The target is the EfeO-type cupredoxin-like domain-containing protein from Mycolicibacterium psychrotolerans, or possibly one domain of it.

Target sequence: MNKSGSFWAAVCLVATAATACGWASTSGTAGADAATVTIASMHYGPPVTVPPGARIAVTNNDSVEHSVTSDAANAFTVDVDGNQQGAFTAPSAPGEYTFHCKYHPAMHGTLIVK

Starting antibody Fv, with its heavy (H:) and light (L:) chains each numbered sequentially: VH: DVQLKQSGPGLVQPSQSLSITCTVSGFSLTDSKFHWVRQSPGKGLEWLGVIKDKGNTKYNAAFISRLTISKDNSKSQVFFKMNSLQANDTGIYYCGRRSDTTAMDYWGQGTSVTVSS VL: DIQMTQTTSSLSASLGDRVTISCRASQDIFNLLNWYQQKPDGTVKLLIYYADKLASGVPSRFSGSGSGTDYSLTISNLEQEDIATYFCQQSFSSSYTFGGGTKLEIK

Here is the predicted structure of the unmutated complex.
Amino acid sequence: MNKSGSFWAAVCLVATAATACGWASTSGTAGADAATVTIASMHYGPPVTVPPGARIAVTNNDSVEHSVTSDAANAFTVDVDGNQQGAFTAPSAPGEYTFHCKYHPAMHGTLIVK
Amino acid sequence: DVQLKQSGPGLVQPSQSLSITCTVSGFSLTDSKFHWVRQSPGKGLEWLGVIKDKGNTKYNAAFISRLTISKDNSKSQVFFKMNSLQANDTGIYYCGRRSDTTAMDYWGQGTSVTVSS
Amino acid sequence: DIQMTQTTSSLSASLGDRVTISCRASQDIFNLLNWYQQKPDGTVKLLIYYADKLASGVPSRFSGSGSGTDYSLTISNLEQEDIATYFCQQSFSSSYTFGGGTKLEIK
């Protein structure tokens, strides 16, 4: 994933120091994100389903800043600069959580926690 | 309730630095982003930069080499420093709060800056 | 950068008139267009955000409209205190840009 060739990674993206992110290497998914919200062309993509408390990656492929901000007060929010990545933690209660972008209010997405 | 009060010198010599402090009351700096904008006779309103809630900044490319924006959350202050001022930097400098609507919903009173030769 | 153009730099109108100020963006800004009023003493106030939403405390004689690249501010029933310069501004990008302003005078 990192390329490869002759080295690794880390990955990992930033989420994962100790992890450095080896997805497959620890518990399979430990330290790895349970899903990714990919932002492109002012859209969040289709609904994402994760277990309670899961870590969710956000990849912003647009050049402008976006956020993933729950419509329900204070359930989650993360800002992600253009062409950068971020992450947030899913709520612990199962349910359907709609979210929007603070900076582009017409953008809407759905997170399913079960 | 919410106020942004600006302080700083009004007269600056060429090649000197300009420092303006924007003191915020009525809300926390950690939940908001702060923009700096100037108005000059030649260019109207011109965006200079922003400091975000986590402290990271973004600058207008024309100013990036001589502009620094910073803040002190415990003092509720946002700081603006621009180096190497010239006569065409004369104008009124504003700080403004960025709301979740992305608009600047509160503006400081402005700091009139004259760069004399 | 996204260019914002207000082609009318000054405008004279009579008390009670309806005036419309235009603003054009160089690209689609997804209705992230704000209007500001700058009084002669230099104070600046938000009037309209998201193209057509009235800011708190702003009289209802102010309204905004438009989409895509073309936006307008309308002032109905012009009053003396409306003497000001009006600026549009895009907030689609956090690198804000402003129109050149339209100065409104009462004749």
């Amino acid at each position: 994933m990192n390329k490869s060739g002759s080295f690794w990674a880390a990955v990992c993206l930033v989420a994962t120091a100790a992890t450095a992110c080896g997805w497959a290497s620890t518990s399979g998914t430990a330290g790895a994100d349970a899903a990714t919200v990919t932002i492109a062309s002012m859209h969040y993509g289709p609904p994402v389903t994760v277990p309670p408390g899961a870590r969710i990656a956000v990849t912003n492929n647009d050049s402008v800043e976006h956020s993933v901000t729950s419509d329900a007060a204070n359930a989650f929010t993360v800002d992600v600069d253009g062409n950068q990545q971020g992450a947030f933690t899913a709520p612990s209660a199962p349910g359907e959580y709609t979210f929007h972008c603070k900076y582009h209010p017409a953008m809407h997405g759905t997170l399913i926690v079960k | 309730d919410v106020q942004l009060k600006q302080s700083g010198p009004g007269l600056v010599q060429p090649s000197q630095s300009l420092s303006i402090t924007c003191t915020v009351s009525g809300f926390s700096l950690t939940d908001s982003k702060f923009h700096w904008v100037r108005q000059s006779p030649g260019k109207g309103l011109e965006w200079l930069g922003v400091i975000k809630d986590k402290g990271n900044t973004k600058y207008n490319a024309a100013f990036i080499s001589r502009l620094t924006i910073s803040k002190d959350n415990s003092k509720s202050q946002v700081f603006f420093k621009m180096n190497s001022l010239q006569a065409n930097d004369t104008g009124i400098y504003y700080c403004g709060r960025r709301s979740d609507t992305t608009a600047m919903d509160y503006w400081g009173q402005g700091t009139s800056v004259t760069v004399s030769s | 950068d996204i260019q914002m153009t207000q082609t009318t730099s000054s405008l004279s109108a009579s008390l009670g008139d309806r005036v419309t100020i235009s603003c054009r963006a160089s690209q689609d800004i997804f209705n992230l267009l704000n209007w500001y009023q700058q009084k002669p003493d230099g104070t600046v106030k938000l009037l309209i955000y998201y193209a057509d939403k009235l800011a708190s405390g702003v009289p209802s004689r102010f309204s905004g409209s438009g989409s895509g690249t073309d936006y307008s501010l309308t002032i109905s029933n012009l009053e003396q205190e409306d003497i000001a310069t009006y600026f549009c501004q895009q907030s689609f990008s956090s690198s804000y840009t402003f129109g050149g302003g339209t100065k409104l005078e009462i004749k």

All the structures and outcomes here are computed predictions, and none comes from an experiment.

## Trial 1: H:Lys52Ala/L:Leu32Tyr

In the starting design, H:Lys52 in CDR-H2 forms salt bridges with the target's Glu65 and Asp81, while L:Leu32 in CDR-L1 rests against its His104. Swapping them for alanine and tyrosine gives a predicted loss, with no reliable placement of the antibody. Removing the charge could be responsible, as could crowding His104.

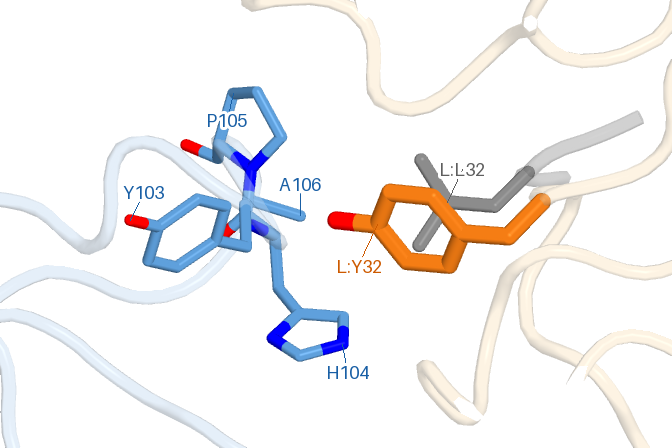
L:Leu32Tyr near target Tyr103, His104, Pro105 and Ala106, with the old side chain gray, the new one orange and the target's residues blue. These views use one predicted model apiece and draw its polar contacts as dashes; only those that persist from model to model count as bonds in the text.

## Trial 2: H:Arg98Met/L:Leu32Ile

H:Arg98 in CDR-H3 pairs with target Glu65 and lies against Tyr103. It becomes methionine, while L:Leu32, beside His104, becomes isoleucine. The result is a predicted loss and an uncertain pose. Methionine cannot form a salt bridge and isoleucine branches closer to the backbone, so either could matter.

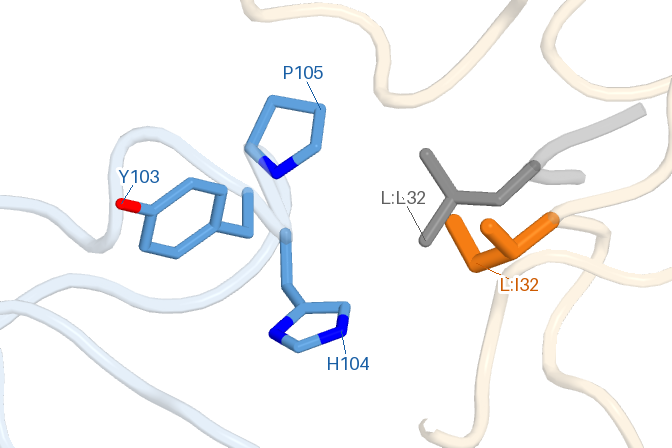
L:Leu32Ile beside target Tyr103, His104 and Pro105.

## Trial 3: H:Lys52Arg/H:Asp53Tyr

Arginine replaces the lysine that bridges target Glu65 and Asp81, and tyrosine replaces H:Asp53, which sits near the like-charged target Asp79. Together they bring a predicted loss, and the complex has no dependable arrangement. The positive charge survives, so the added bulk at one or both positions may be the trouble.

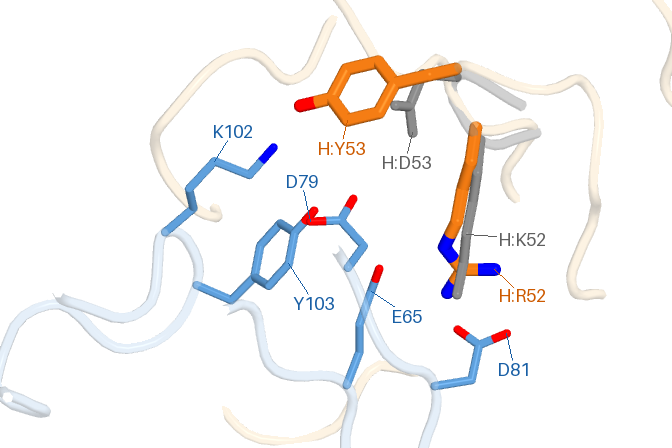
H:Lys52Arg/H:Asp53Tyr laid onto the earlier pose, with target Glu65, Asp79, Asp81, Lys102 and Tyr103.

## Trial 4: L:Phe92Ile

L:Phe92 in CDR-L3 nestles against target Met42, Val64 and His104, with a backbone hydrogen bond to His104. Isoleucine here is a predicted loss, leaving the docking unresolved. It is still hydrophobic, but probably lacks the broad face needed to cover this patch.

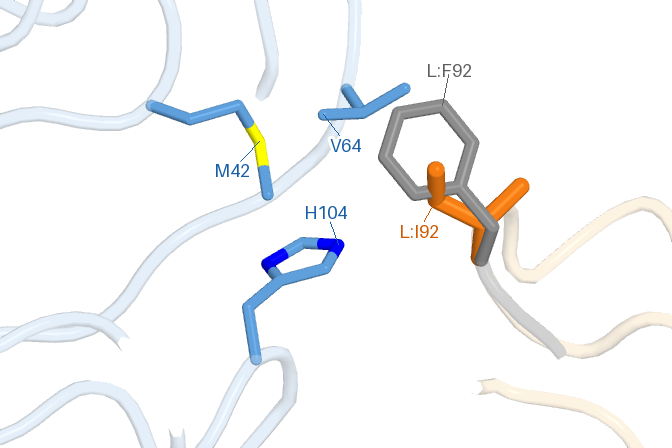
L:Phe92Ile laid onto the earlier pose, with target Met42, Val64 and His104.

## Trial 5: L:Phe92Gln

Glutamine now takes the place of the same ring on target Met42, Val64 and His104. A predicted loss follows, again without a trustworthy pose. A flexible polar side chain seems a poor partner for this largely nonpolar surface.

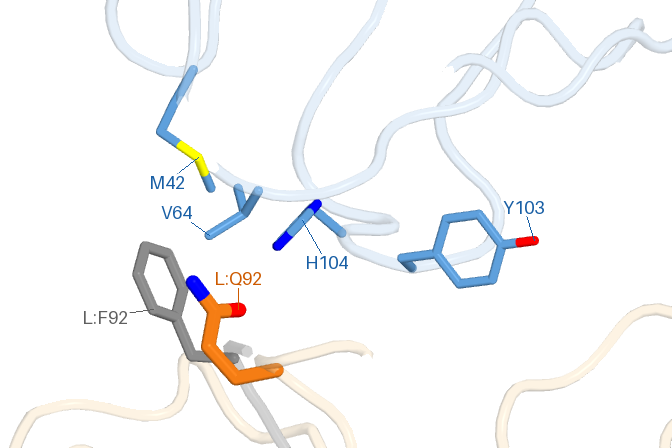
L:Phe92Gln near target Met42, Val64, Tyr103 and His104.

## Trial 6: H:Arg98Gly/L:Phe92Ile

Glycine removes the arginine that meets target Glu65 and Tyr103, and isoleucine replaces the ring on the Met42 patch. The pair is a predicted loss with no clear binding mode. L:Phe92Ile does that alone, so little can be learned about the glycine.

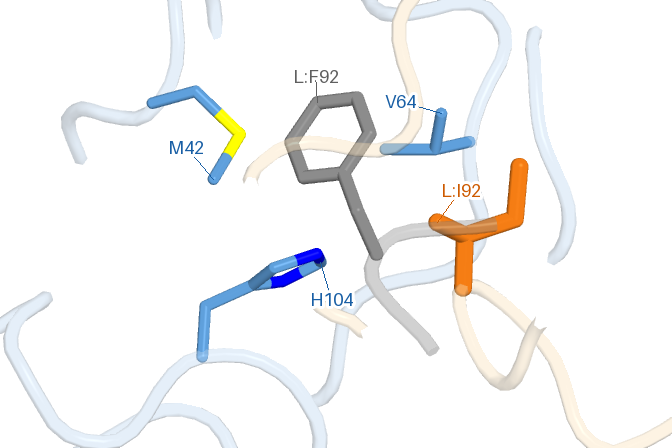
L:Phe92Ile with target Met42, Val64 and His104.

## Trial 7: L:Phe92Trp

This swap puts a larger ring where phenylalanine touches target Met42, Val64 and His104. The prediction is essentially unchanged, and the starting design remains the current lead.

The antibody shifts, setting tryptophan against Met42, Asp62 and Val64, away from His104. L:Tyr50 gains a hydrogen bond to the target's Tyr103 backbone, while H:Arg98 stops packing on that residue. Given the isoleucine and glutamine results, position 92 appears to prefer an aromatic ring.

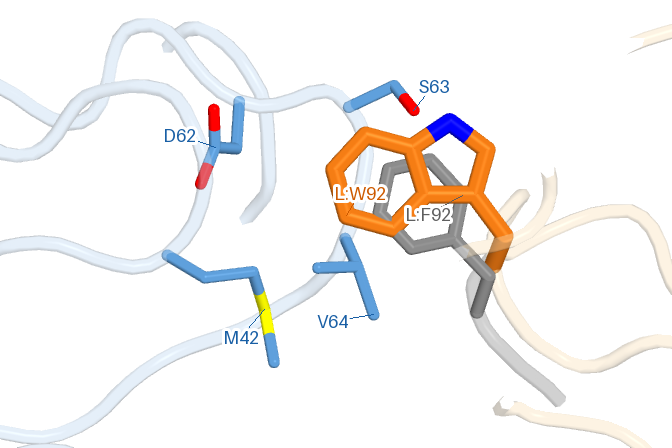
L:Phe92Trp with the old binder laid onto the new pose, showing target Met42, Asp62, Ser63 and Val64.

## Trial 8: H:Lys52Asn

Here the lysine between target Glu65 and Asp81 changes alone, to asparagine. That produces a predicted loss, and no convincing pose emerges. Asparagine is shorter and neutral, so it probably cannot serve these acids as lysine does.

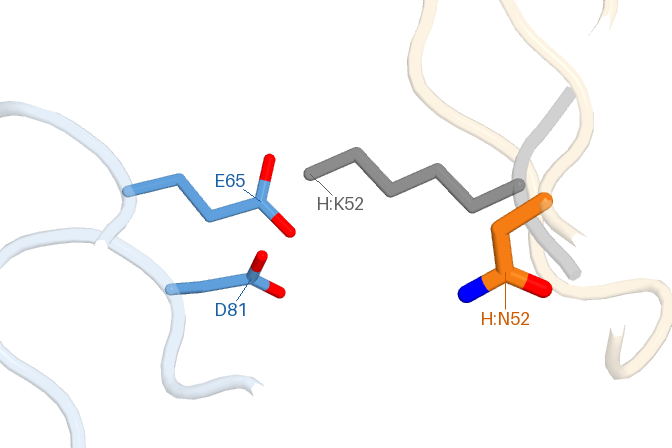
H:Lys52Asn near target Glu65 and Asp81.

## Trial 9: H:Lys33Tyr

H:Lys33 in CDR-H1 forms a salt bridge with target Asp79 and both hydrogen-bonds to and leans on Tyr103, but it also lies near the positive Lys102. Tyrosine delivers a predicted gain, and this design becomes the current lead.

The new residue keeps the Tyr103 contacts and hydrogen-bonds to Lys102. H:Lys52 trades Asp81 for Asp79 and adds a hydrogen bond to Tyr103. H:Lys58 picks up Glu65 as H:Arg98 releases it, and H:Asp53 is no longer close to Asp79. The benefit may come from this wider rearrangement as much as from the tyrosine itself.

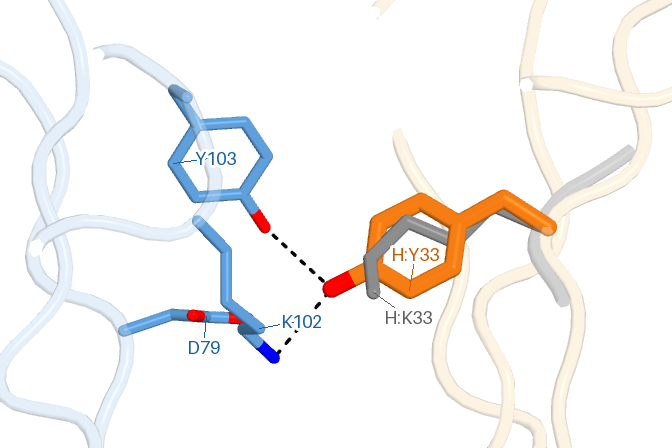
H:Lys33Tyr with the old binder laid onto the new pose, showing target Asp79, Lys102 and Tyr103.

## Trial 10: H:Asp100Gln

H:Asp100 in CDR-H3 only grazes target Pro105. Changing it to glutamine makes no real predicted difference, and the swap is not kept. Glutamine is just as peripheral, although L:Leu32 regains its contact with His104. The charge here seems to matter little.

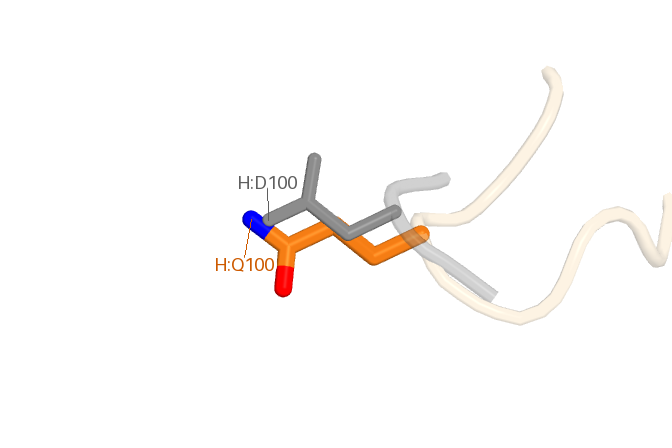
H:Asp100Gln, with no target residue close enough to draw.

## Trial 11: L:Phe30Leu

L:Phe30 in CDR-L1 touched target Met42 at the start, but has no consistent contact in the current lead. Leucine yields a predicted gain and is carried forward alongside H:Tyr33. It settles against Met42, suggesting that a smaller, flexible hydrophobic side chain fits this spot more readily.

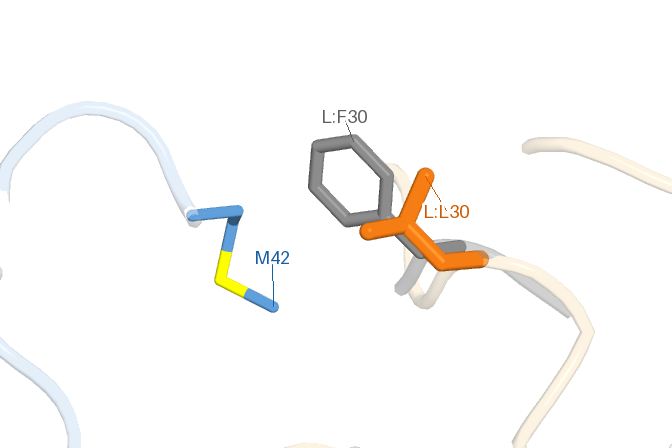
L:Phe30Leu beside target Met42.

## Trial 12: H:Asp53Trp

H:Asp53, now just brushing target Lys102, becomes tryptophan. The outcome is a predicted loss. The ring reaches Thr77 on a target strand, but the pose moves and H:Tyr33 loses its hydrogen bond to Lys102. The new contact apparently does not repay the disturbance.

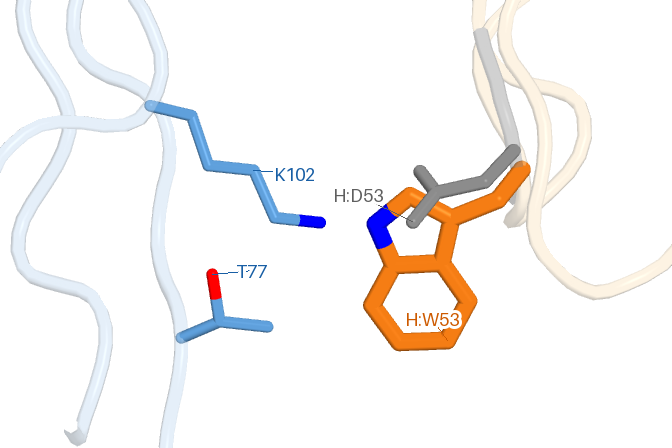
H:Asp53Trp with target Thr77 and Lys102.

## Trial 13: H:Arg98Glu/L:Ser93Thr

In the current lead, H:Arg98 hydrogen-bonds to the backbone of target Lys102, and L:Ser93 in CDR-L3 skims Val64. Glutamate and threonine in their places cause a large predicted loss, with no credible pose. Glutamate cannot donate that hydrogen bond and brings negative charge toward a partly acidic site. It is the likelier cause, though neither swap is tested alone.

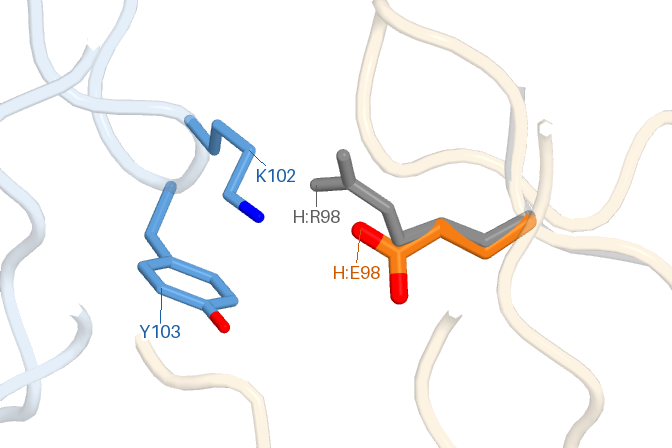
H:Arg98Glu laid onto the earlier pose, with target Lys102 and Tyr103.

## Trial 14: H:Asp100Gln/L:Ser94Gly

H:Asp100 has no lasting target contact, whereas L:Ser94 in CDR-L3 hydrogen-bonds to target Glu65 and sits against both Glu65 and Tyr103. With glutamine and glycine substituted, the predicted loss is large.

Neither new residue holds on to the target, and H:Thr102 slips off Tyr103. Since H:Asp100Gln was neutral in an earlier lead, suspicion falls on glycine, which removes the hydroxyl and may loosen the loop.

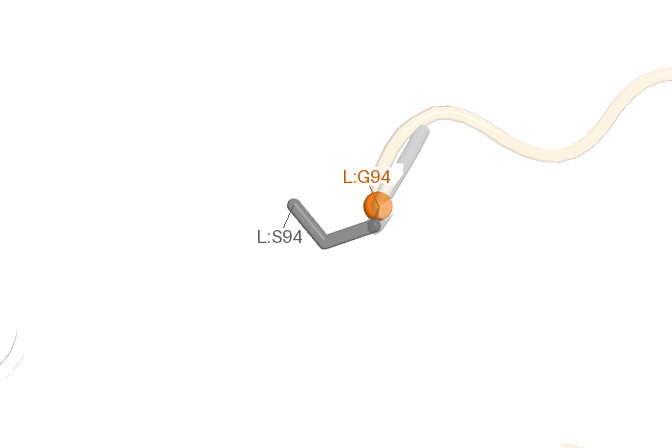
L:Ser94Gly with the old binder laid onto the new pose and no target residue close enough to draw.

## Trial 15: H:Thr102Val

H:Thr102 in CDR-H3 lies against target Tyr103, and valine replaces its hydroxyl with a methyl group. The prediction holds level, so threonine stays. Valine touches Pro105 instead, while L:Phe92 loses its packing on His104. This looks like an even exchange of contacts.

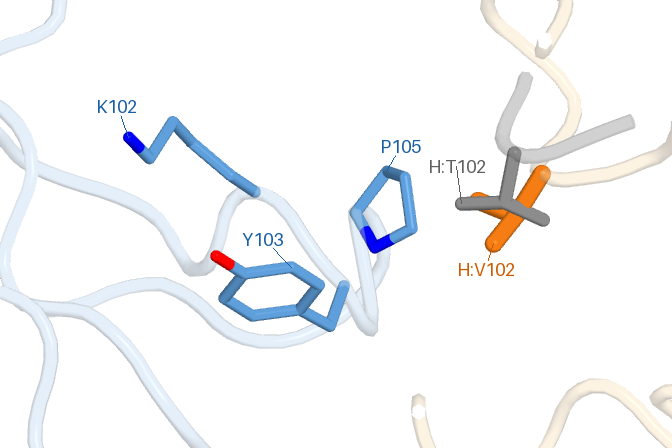
H:Thr102Val near target Lys102, Tyr103 and Pro105.

## Trial 16: L:Ser91Gly

L:Ser91 in CDR-L3 makes only glancing contact with target Tyr103. Trimming it to glycine brings a large predicted loss and leaves the pose in doubt. So faint a contact does not explain this. Perhaps serine helps shape the loop that presents L:Phe92.

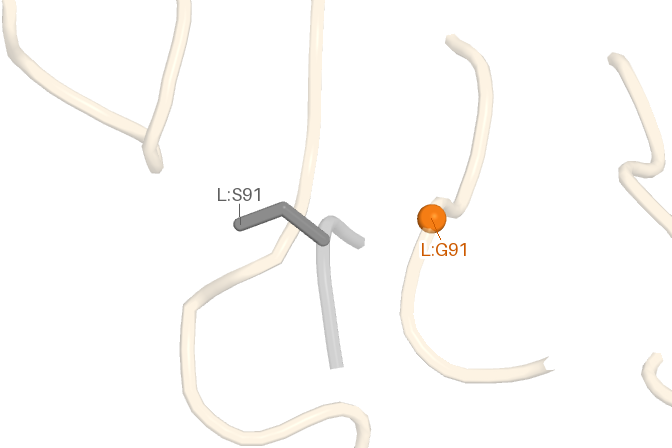
L:Ser91Gly, with no target residue near enough to show.

## Trial 17: H:Tyr33Arg/L:Ser94Thr

H:Tyr33 hydrogen-bonds to target Lys102 and Tyr103 and rests on the latter. L:Ser94 hydrogen-bonds to Glu65 and nestles against it and Tyr103. Arginine and threonine together give a predicted gain, and both enter the current lead.

H:Arg33 forms salt bridges with Glu65 and Asp79 while keeping the Tyr103 contacts, and L:Thr94 preserves the Glu65 hydrogen bond. H:Lys52 returns to Asp81, giving up Asp79 and Tyr103, and H:Lys58 leaves Glu65. H:Arg98 packs on Tyr103 again, and H:Asp53 is back near Asp79. Arginine's broad charged tip plausibly suits these neighboring acids, but the credit belongs to the pair.

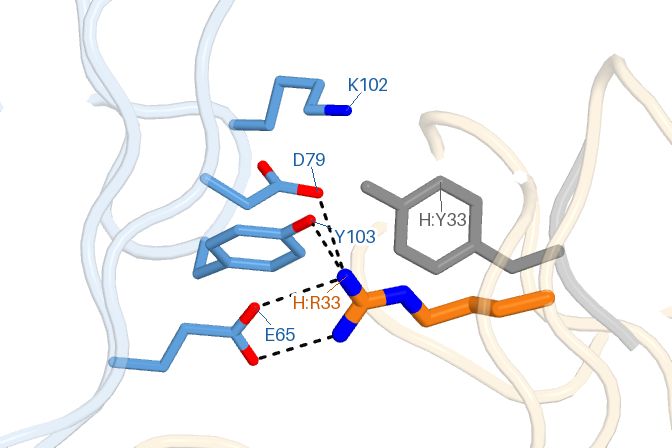
H:Tyr33Arg with target Glu65, Asp79, Lys102 and Tyr103.

## Trial 18: H:Arg98Glu/H:Asp100Gln

H:Arg98 hydrogen-bonds to the target's Lys102 backbone and lies on Tyr103, while H:Asp100 has no regular partner. Swapping in glutamate and glutamine ends in a predicted loss.

The pose shifts, with H:Glu98 scarcely reaching Tyr103 and H:Gln100 grazing Lys102. L:Leu30 leaves Met42, and H:Thr102 and L:Tyr50 leave Pro105. H:Thr102 moves onto Tyr103, and L:Thr94 presses against Glu65 and Tyr103. Given the earlier neutral result for H:Asp100Gln, losing the arginine is the more probable cause.

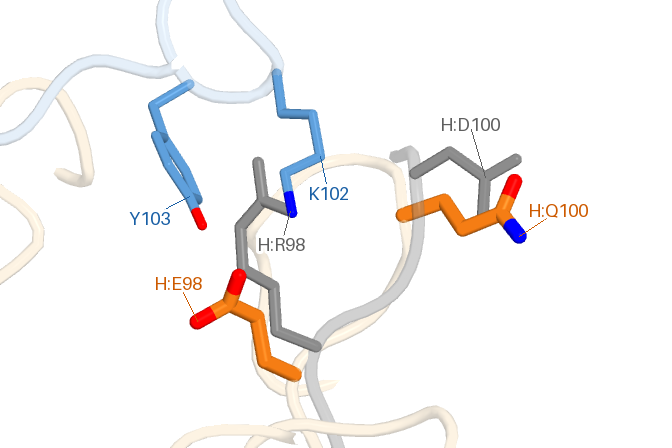
H:Arg98Glu/H:Asp100Gln near target Lys102 and Tyr103.

## What this target wants

The best design comes from trial 17 and differs from the start by H:Lys33Arg/L:Phe30Leu/L:Ser94Thr. Overall it is a large predicted gain, with a confidently modelled interface.

Its sequence: VH: DVQLKQSGPGLVQPSQSLSITCTVSGFSLTDSRFHWVRQSPGKGLEWLGVIKDKGNTKYNAAFISRLTISKDNSKSQVFFKMNSLQANDTGIYYCGRRSDTTAMDYWGQGTSVTVSS VL: DIQMTQTTSSLSASLGDRVTISCRASQDILNLLNWYQQKPDGTVKLLIYYADKLASGVPSRFSGSGSGTDYSLTISNLEQEDIATYFCQQSFSTSYTFGGGTKLEIK

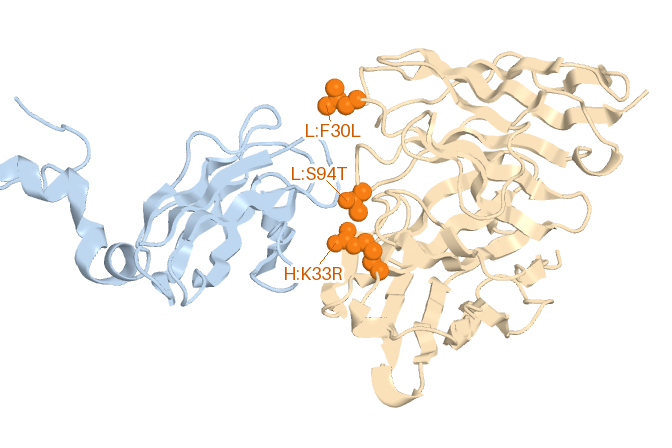
The whole final complex, with the target pale blue, the binder pale orange and the side chains that differ from the start as orange spheres.

The predictions favor long, positive side chains facing the target's acidic Glu65, Asp79 and Asp81, supplied by H:Arg33 and H:Lys52. A small hydroxyl-bearing residue at L:94 adds a hydrogen bond to Glu65. H:Arg33 also engages target Tyr103, as does H:Arg98, which reaches the Lys102 backbone. Every design lacking H:Arg98 fares worse, although that position never changes alone.

On the target's more nonpolar loops, the predictions favor an aromatic ring at L:92, with phenylalanine covering Met42, Val64 and His104, and leucine at L:30 against Met42. L:Leu32 on His104, and L:Tyr50 and H:Thr102 on Pro105, complete the surface. H:100 tolerates glutamine and H:102 tolerates valine, without benefit.

The changes to avoid, by these predictions, are removing the charge at H:52, putting bulky rings at H:53 even though its aspartate lies near target Asp79, and using isoleucine or glutamine at L:92. Glycine is also disfavored at L:91 and probably at L:94, as is, most likely, an acid at H:98.